Target, a PqqD family protein from Novosphingobium: MTPPLTGPISKRHDSFVETAIDDETVMMSLQSGDFFSLRGSAAAIWELLDGTRDRAAICAQLALEHTAQPDDIARDVDAFLNDLVSAGLIAAG

Starting nanobody (VHH), numbered sequentially along the chain: QVQLQESGGGLVQAGGSLRLSCAASGRTSSIASMGWFRQAPGKEREFVATVIIRYDFTVYADFVKGRFTLSRDNAKNMVYLQMNSLKPEDTAVYYCGAGESREDFYSESGVDYWGQGTQVTVSS

In silico complex, binder last:
Amino acid sequence: MTPPLTGPISKRHDSFVETAIDDETVMMSLQSGDFFSLRGSAAAIWELLDGTRDRAAICAQLALEHTAQPDDIARDVDAFLNDLVSAGLIAAG
Amino acid sequence: QVQLQESGGGLVQAGGSLRLSCAASGRTSSIASMGWFRQAPGKEREFVATVIIRYDFTVYADFVKGRFTLSRDNAKNMVYLQMNSLKPEDTAVYYCGAGESREDFYSESGVDYWGQGTQVTVSS
């Protein structure tokens, strides 16, 4: 069972490398060697993970920037954050 | 139901390239993830690359090392695997997989529909 993220969310910068190419972010996990490609909603959420925003603040910021429904934003944020935790790329706290 | 059809496999020399295609048909709106797995002789099927369609997040296995690129054409319900710099170790049957759940999208347990597979053979 994955514990819920609480508090401001930040990237685990020692756990990956990244580069931006046009509208895509490409990352490699230094722990697993897996590669990731982020576009669209994933890229937008990733840019907000700066250590100053908790989950609610991320959702609020996306609601200001997009016309998507709040429940859809929350669902996508929750799902993607869980993927990032599973990949060892972010922490909260 | 969802049906998946792979194409593009074949014989290629080491260092060469192949592009695999997977067409999804049927109840495709239920698909949350699509991707590729492979099975070499005598080995278990292993994850290669999968995209989470809803928010456009793609994960590649470590052995890919930037050699393969997964892309998709949503209008045609197609995913592609561009495989470059192929090695003999890449020889396998490549299976397209699709999942209705986002959970376990990089393991066989997360795949609800499989194609029949396409053979890729890389000669040295």

All structures here are models, and every effect on binding is a computational judgment of the modelled interface, not a measurement.

## Round 1: R54F

With R54F in place, predicted binding falls sharply. In the starting design, CDR2 residue R54 packs against helical target D76 and forms a salt bridge with it, despite the like charge of target R75 nearby. Phenylalanine offers an uncharged ring to this charged patch, which may suit it poorly, but the variant has no reliable pose to inspect. The starting design remains the parent.

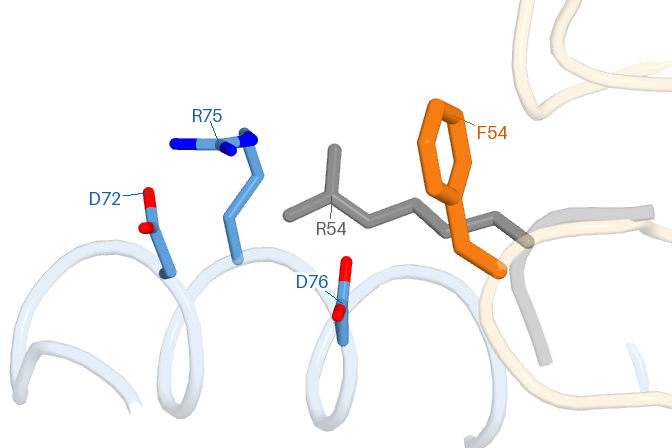
R54F near target D72, R75 and D76, with the old side chain in gray, the new one in orange and target residues in blue. In every panel, a dashed line is a polar contact in that particular model; the discussion ignores those that don't recur across predictions.

## Round 2: I52V/F57I

What happens to predicted binding with I52V/F57I is that it drops steeply. Both positions lie in CDR2. The parent's I52 only grazes target D83, whereas its F57 lies against target F36, L38, F80 and D83, between a strand and a helix. A shorter, branched isoleucine may fill this largely hydrophobic site poorly. The model cannot place the variant with confidence, and neither substitution can be blamed separately.

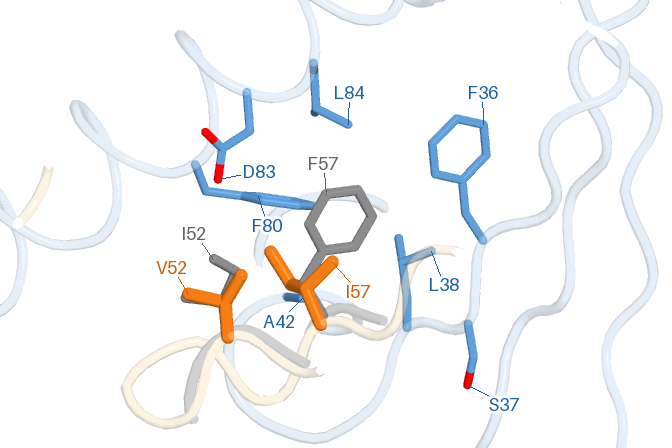
I52V/F57I laid onto the parent's pose, near target F36, L38, F80 and D83.

## Round 3: D56N

The computed verdict on D56N is greatly reduced binding. In CDR2, both aspartate and asparagine pack against target loop residue R39 and make a backbone-to-backbone hydrogen bond with it, so the contacts do not explain the loss. Removing a negative charge beside an arginine could matter, although the parent shows no salt bridge there. D56 stays.

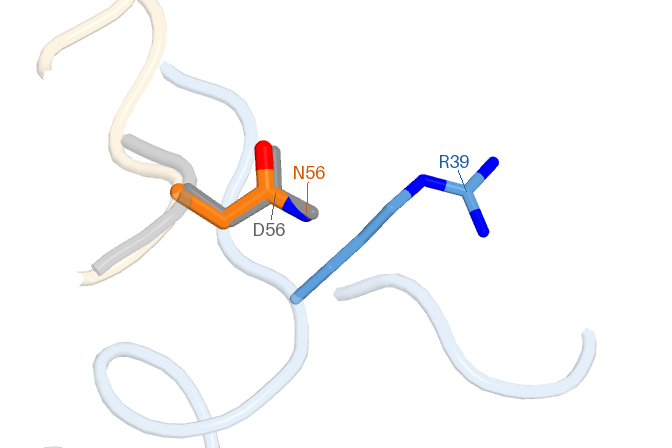
D56N beside target R39.

## Round 4: F57M

With F57M in place, predicted binding stays about level. Methionine keeps the packing against target L38, F80 and D83 and gives up the contact with target F36. Its long, flexible, nonpolar side chain seems able to cover most of what the ring covers. With no clear gain, the parent keeps F57.

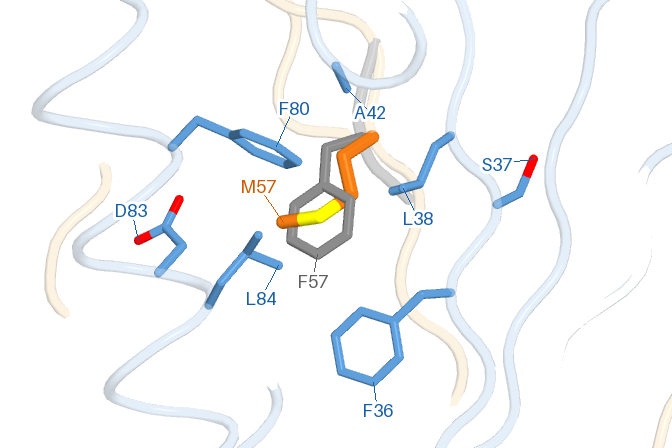
F57M among target F36, L38, F80 and D83.

## Round 5: D56K/F57V

Under D56K/F57V, predicted binding goes far down, and no dependable pose emerges. Lysine would bring a positive charge to target R39, where the parent has an acid. Valine would reach less far toward target L38 and F80 than phenylalanine or methionine. Either could contribute, and the pair is discarded.

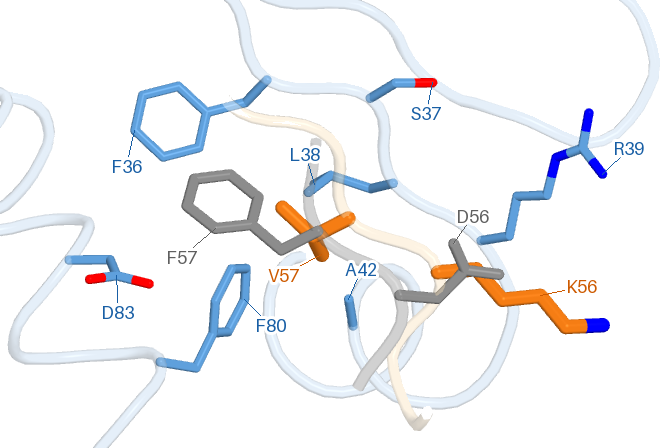
D56K/F57V with target F36, L38, R39 and F80.

## Round 6: D104G

The computed verdict on D104G is improved binding. This CDR3 position makes no consistent target contact as either aspartate or glycine, so direct contacts give no explanation. Glycine may let the loop adopt a more suitable shape, or it may help to shed a negative charge from a loop that faces acidic target D83. The D104G variant becomes the parent.

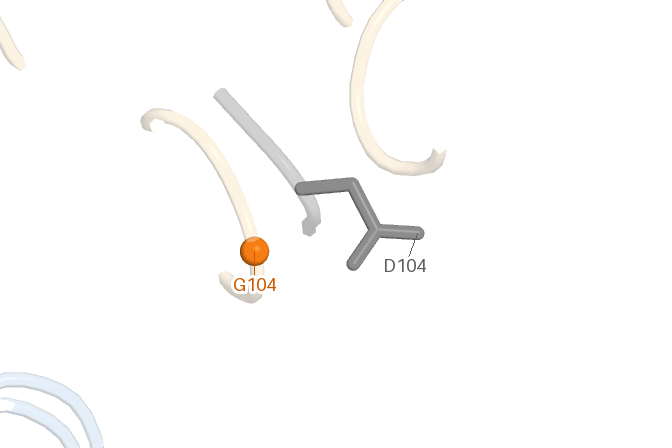
D104G, with no target residue close enough to be drawn.

## Round 7: R54E/F105V

With R54E/F105V in place, predicted binding falls. At binder position 54, the salt bridge with target D76 gives way to two negative charges close together. In CDR3, F105 packs against target D83, while the smaller valine keeps no regular contact. Repulsion and lost packing are both plausible costs, and this round cannot separate them.

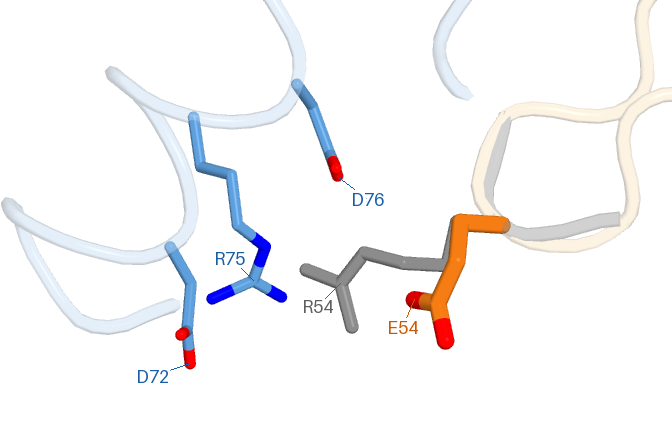
R54E near target D72, R75 and D76.

## Round 8: R54T/D56Y

What happens with R54T/D56Y is that predicted binding goes down. Threonine gives up the salt bridge and only brushes target S41 and D76. Tyrosine retains the packing and backbone hydrogen bond with target R39, but lacks the aspartate's charge.

The CDR3 contacts also shift. Binder R102 moves from target A79 to R75, binder E103 picks up target A79, and binder Y106 hydrogen-bonds to target D83. These additions apparently do not offset the changes in CDR2, and the parent stands.

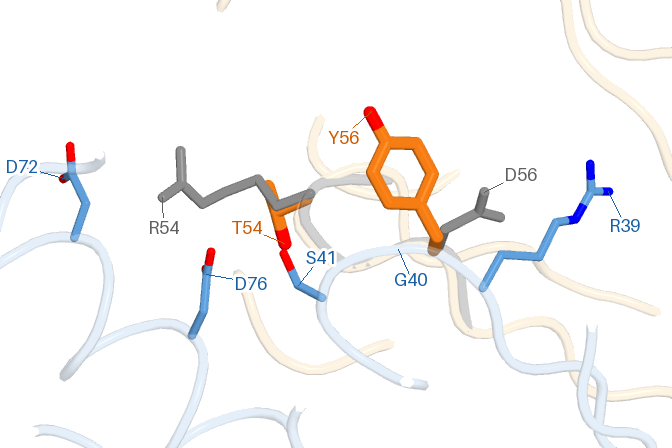
R54T/D56Y near target R39, S41 and D76.

## Round 9: D56Y/Y106V

The computed verdict on D56Y/Y106V is much weaker binding, with no trustworthy pose. The acid beside target R39 is again removed, and valine shortens a CDR3 side chain that only skims target S86 and A87 in the parent. The loss fits a preference for binder D56, though Y106V may contribute too.

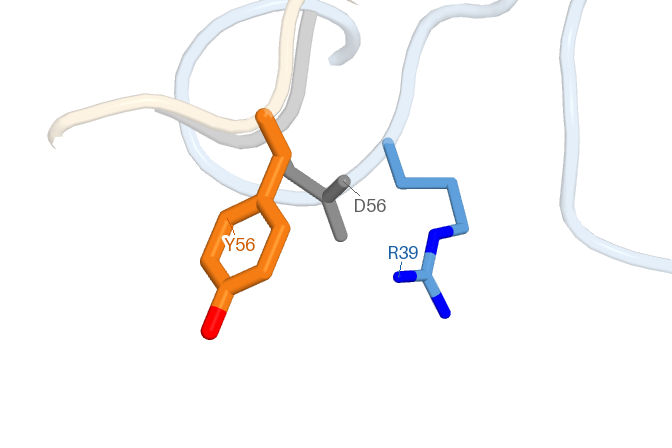
D56Y beside target R39.

## Round 10: F57M/E103L

With F57M/E103L in place, predicted binding falls a long way, and the pose becomes uncertain. F57M alone was about neutral in the earlier parent, so suspicion falls on E103L or the combination. In CDR3, the parent's E103 makes only glancing contact with target T2, too little to explain the result. Exchanging its charge for a hydrophobic side chain might alter how the loop sits.

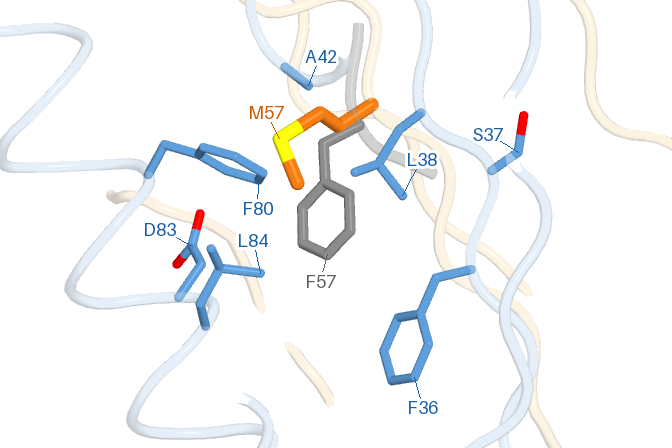
F57M laid onto the parent's pose, among target F36, L38, F80 and D83.

## Round 11: I52F/Y55F

Predicted binding with I52F/Y55F goes down heavily. The parent's CDR2 residue Y55 sits between helical stretches of the target, packing on S41, A42, D76, A79 and F80. It also hydrogen-bonds to target D83 and, backbone to backbone, to target A42.

Binder F55 loses both bonds and the packing on target A79 and F80, while gaining target I45. Binder F52 makes only light contact, now with target A79 instead of D83. Elsewhere, binder F57 gains target L84, and framework Y60 loses its packing on target F35. The missing hydroxyl, the added bulk at binder position 52, or both may unseat the loop.

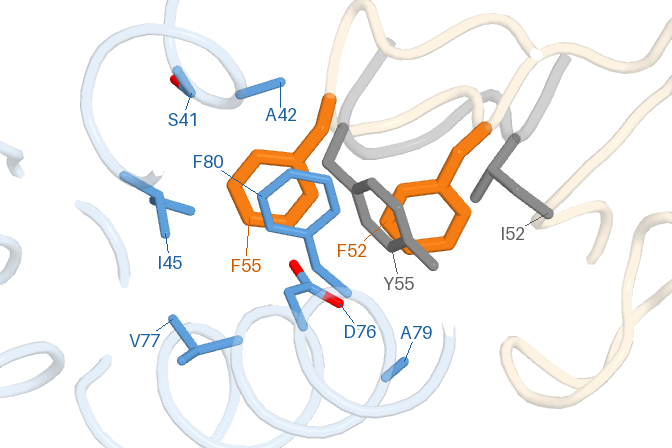
I52F/Y55F near target S41, A42, I45, D76, A79 and F80.

## Round 12: Y106R

The computed verdict on Y106R is essentially unchanged binding. Arginine trades the tyrosine's faint contact with target S86 and A87 for a salt bridge with D34 on the target's strand. Meanwhile, binder R102 loses its packing on target A79. The gain and loss may cancel, or an exposed salt bridge may be worth little by itself. The parent keeps Y106.

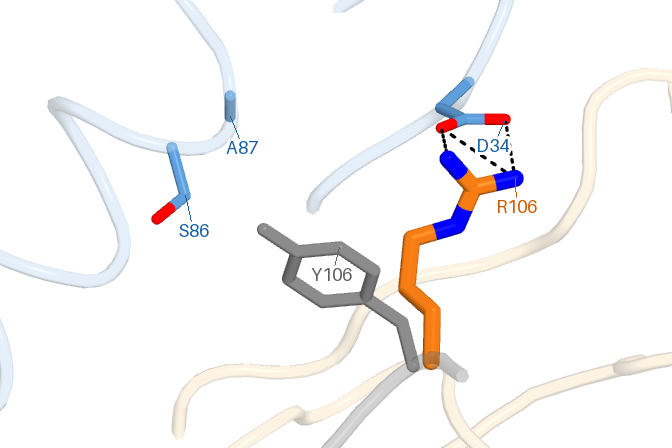
Y106R with target D34, S86 and A87.

## Round 13: D56S/Y106F

With D56S/Y106F in place, predicted binding drops sharply, leaving no convincing pose. Serine removes the charge beside target R39, and phenylalanine removes the hydroxyl from a residue with little target contact. Every variant lacking binder D56 has scored below its parent, which makes D56S the likelier cause without isolating it.

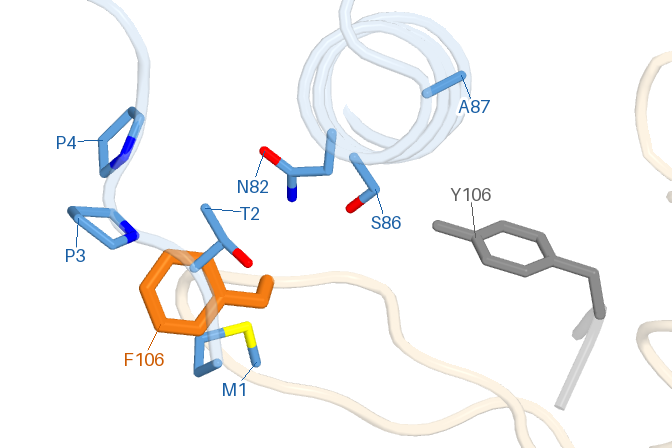
Y106F laid onto the parent's pose, near target N82, S86 and A87.

## Round 14: I52S/R54P

What happens to predicted binding with I52S/R54P is that it goes up. Serine, like isoleucine, only grazes target D83. Proline gives up the salt bridge with target D76 and lightly touches target S41 and D76. In CDR3, binder R102 shifts from target A79 to R75, while binder E103 now packs on target A79 and N82.

The salt bridge from binder position 54 is therefore dispensable in this setting. Proline may stabilize the CDR2 turn in a way that phenylalanine, glutamate and threonine do not, and a small polar serine may suit the acidic surroundings. A similar CDR3 shift accompanied a loss in round 8, so that shift is an incomplete explanation. Both substitutions enter the parent, with their separate contributions unknown.

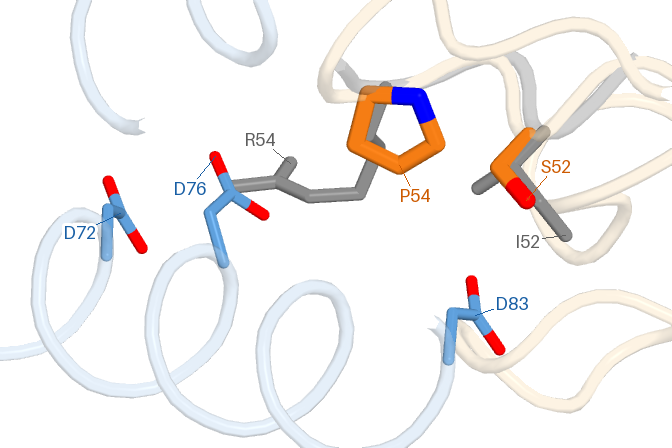
I52S/R54P near target D72, D76 and D83.

## Round 15: Y55F/E103Y

The computed verdict on Y55F/E103Y is severely reduced binding, and the complex has no reliable pose. Phenylalanine cannot make the hydrogen bond from binder Y55 to target D83. Tyrosine puts a bulky ring in place of binder E103, which in this parent packs on target A79 and N82 and hydrogen-bonds to N82. Either disruption could matter, and both original residues stay.

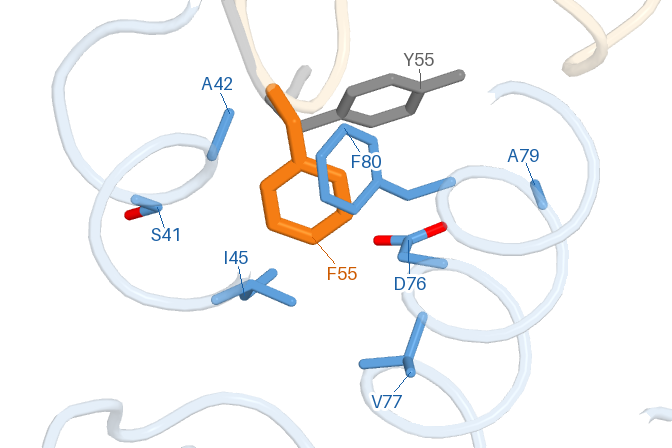
Y55F among target S41, A42, D76, A79 and F80.

## Round 16: R102P/Y106R

With R102P/Y106R in place, predicted binding rises sharply. The parent's R102 forms a salt bridge with target D76, but also packs against the like-charged target R75. Proline removes both interactions and rests on target A79, a small nonpolar partner for its ring. Binder position 106 goes from brushing target D83 to forming a salt bridge with target D34.

Relief of repulsion and a stiffer CDR3 could explain the gain. Y106R alone was about neutral in an earlier parent, which points to R102P or to cooperation among the substitutions, though proline is not tested alone. Both are carried forward.

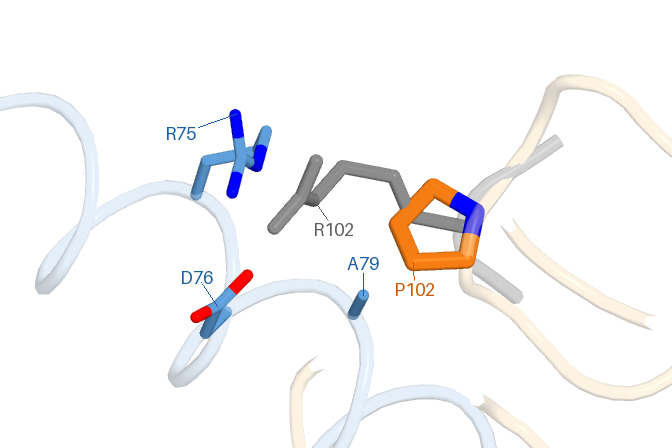
R102P near target R75, D76 and A79.

## Round 17: Y55Q

With Y55Q, predicted binding goes down steeply. Glutamine keeps the backbone hydrogen bond with target A42 and the packing on target A42 and D76, and adds a hydrogen bond to the target D76 backbone. It loses the packing on target S41, A79 and F80 and the hydrogen bond to target D83. The bond that binder S52 makes to target D83 in this parent also disappears. This single substitution suggests that a polar side chain cannot replace tyrosine's combination of ring and hydroxyl.

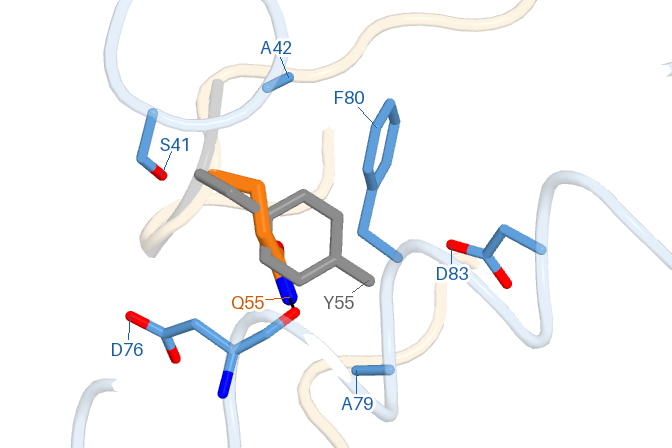
Y55Q among target S41, A42, D76, A79, F80 and D83.

## What the predictions favor

The best design is the round 16 variant, carrying I52S/R54P/R102P/D104G/Y106R. Its modelled interface is confident, and its predicted binding is far better than that of the starting design.

Final sequence: QVQLQESGGGLVQAGGSLRLSCAASGRTSSIASMGWFRQAPGKEREFVATVSIPYDFTVYADFVKGRFTLSRDNAKNMVYLQMNSLKPEDTAVYYCGAGESPEGFRSESGVDYWGQGTQVTVSS

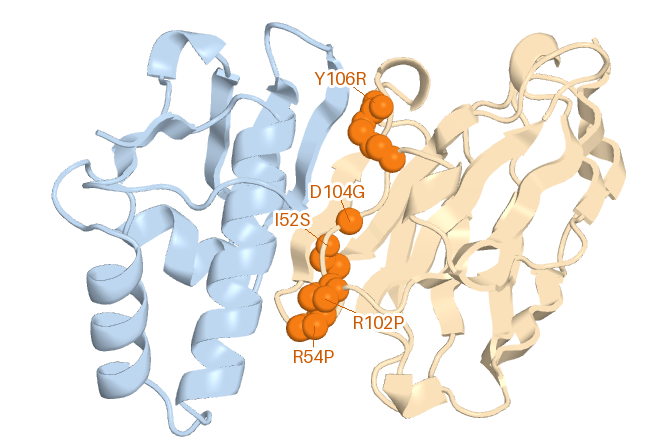
The final complex, with the target in pale blue, the binder in pale orange and side chains that differ from the start as orange spheres.

The predictions favor an interface built around CDR2. Binder position 55 calls for tyrosine, with its ring between the target helices and its hydroxyl at target D83. Position 57 suits a large hydrophobic side chain against target L38 and F80, either phenylalanine or methionine. Position 56 favors aspartate beside target R39, where even asparagine is costly. Binder T58 and Y60 pair through their backbones with target S37 and F35, an arrangement present in both the starting and final designs, though those positions are never varied.

Around this core, the favored design has serine at 52 and proline at 54 in CDR2, and proline at 102 and glycine at 104 in CDR3. In the final model, binder S52 and the G104 backbone join Y55 in hydrogen-bonding to target D83. Binder E103 hydrogen-bonds to target N82, and binder R106 pairs with target D34. Of the retained substitutions, only D104G shows a predicted benefit on its own.

The predictions argue against replacing binder Y55 or D56, or putting phenylalanine at 54. On weaker evidence from paired substitutions, they also disfavor short branched side chains at 57, leucine or tyrosine at 103, and like charges facing target R75 or D76.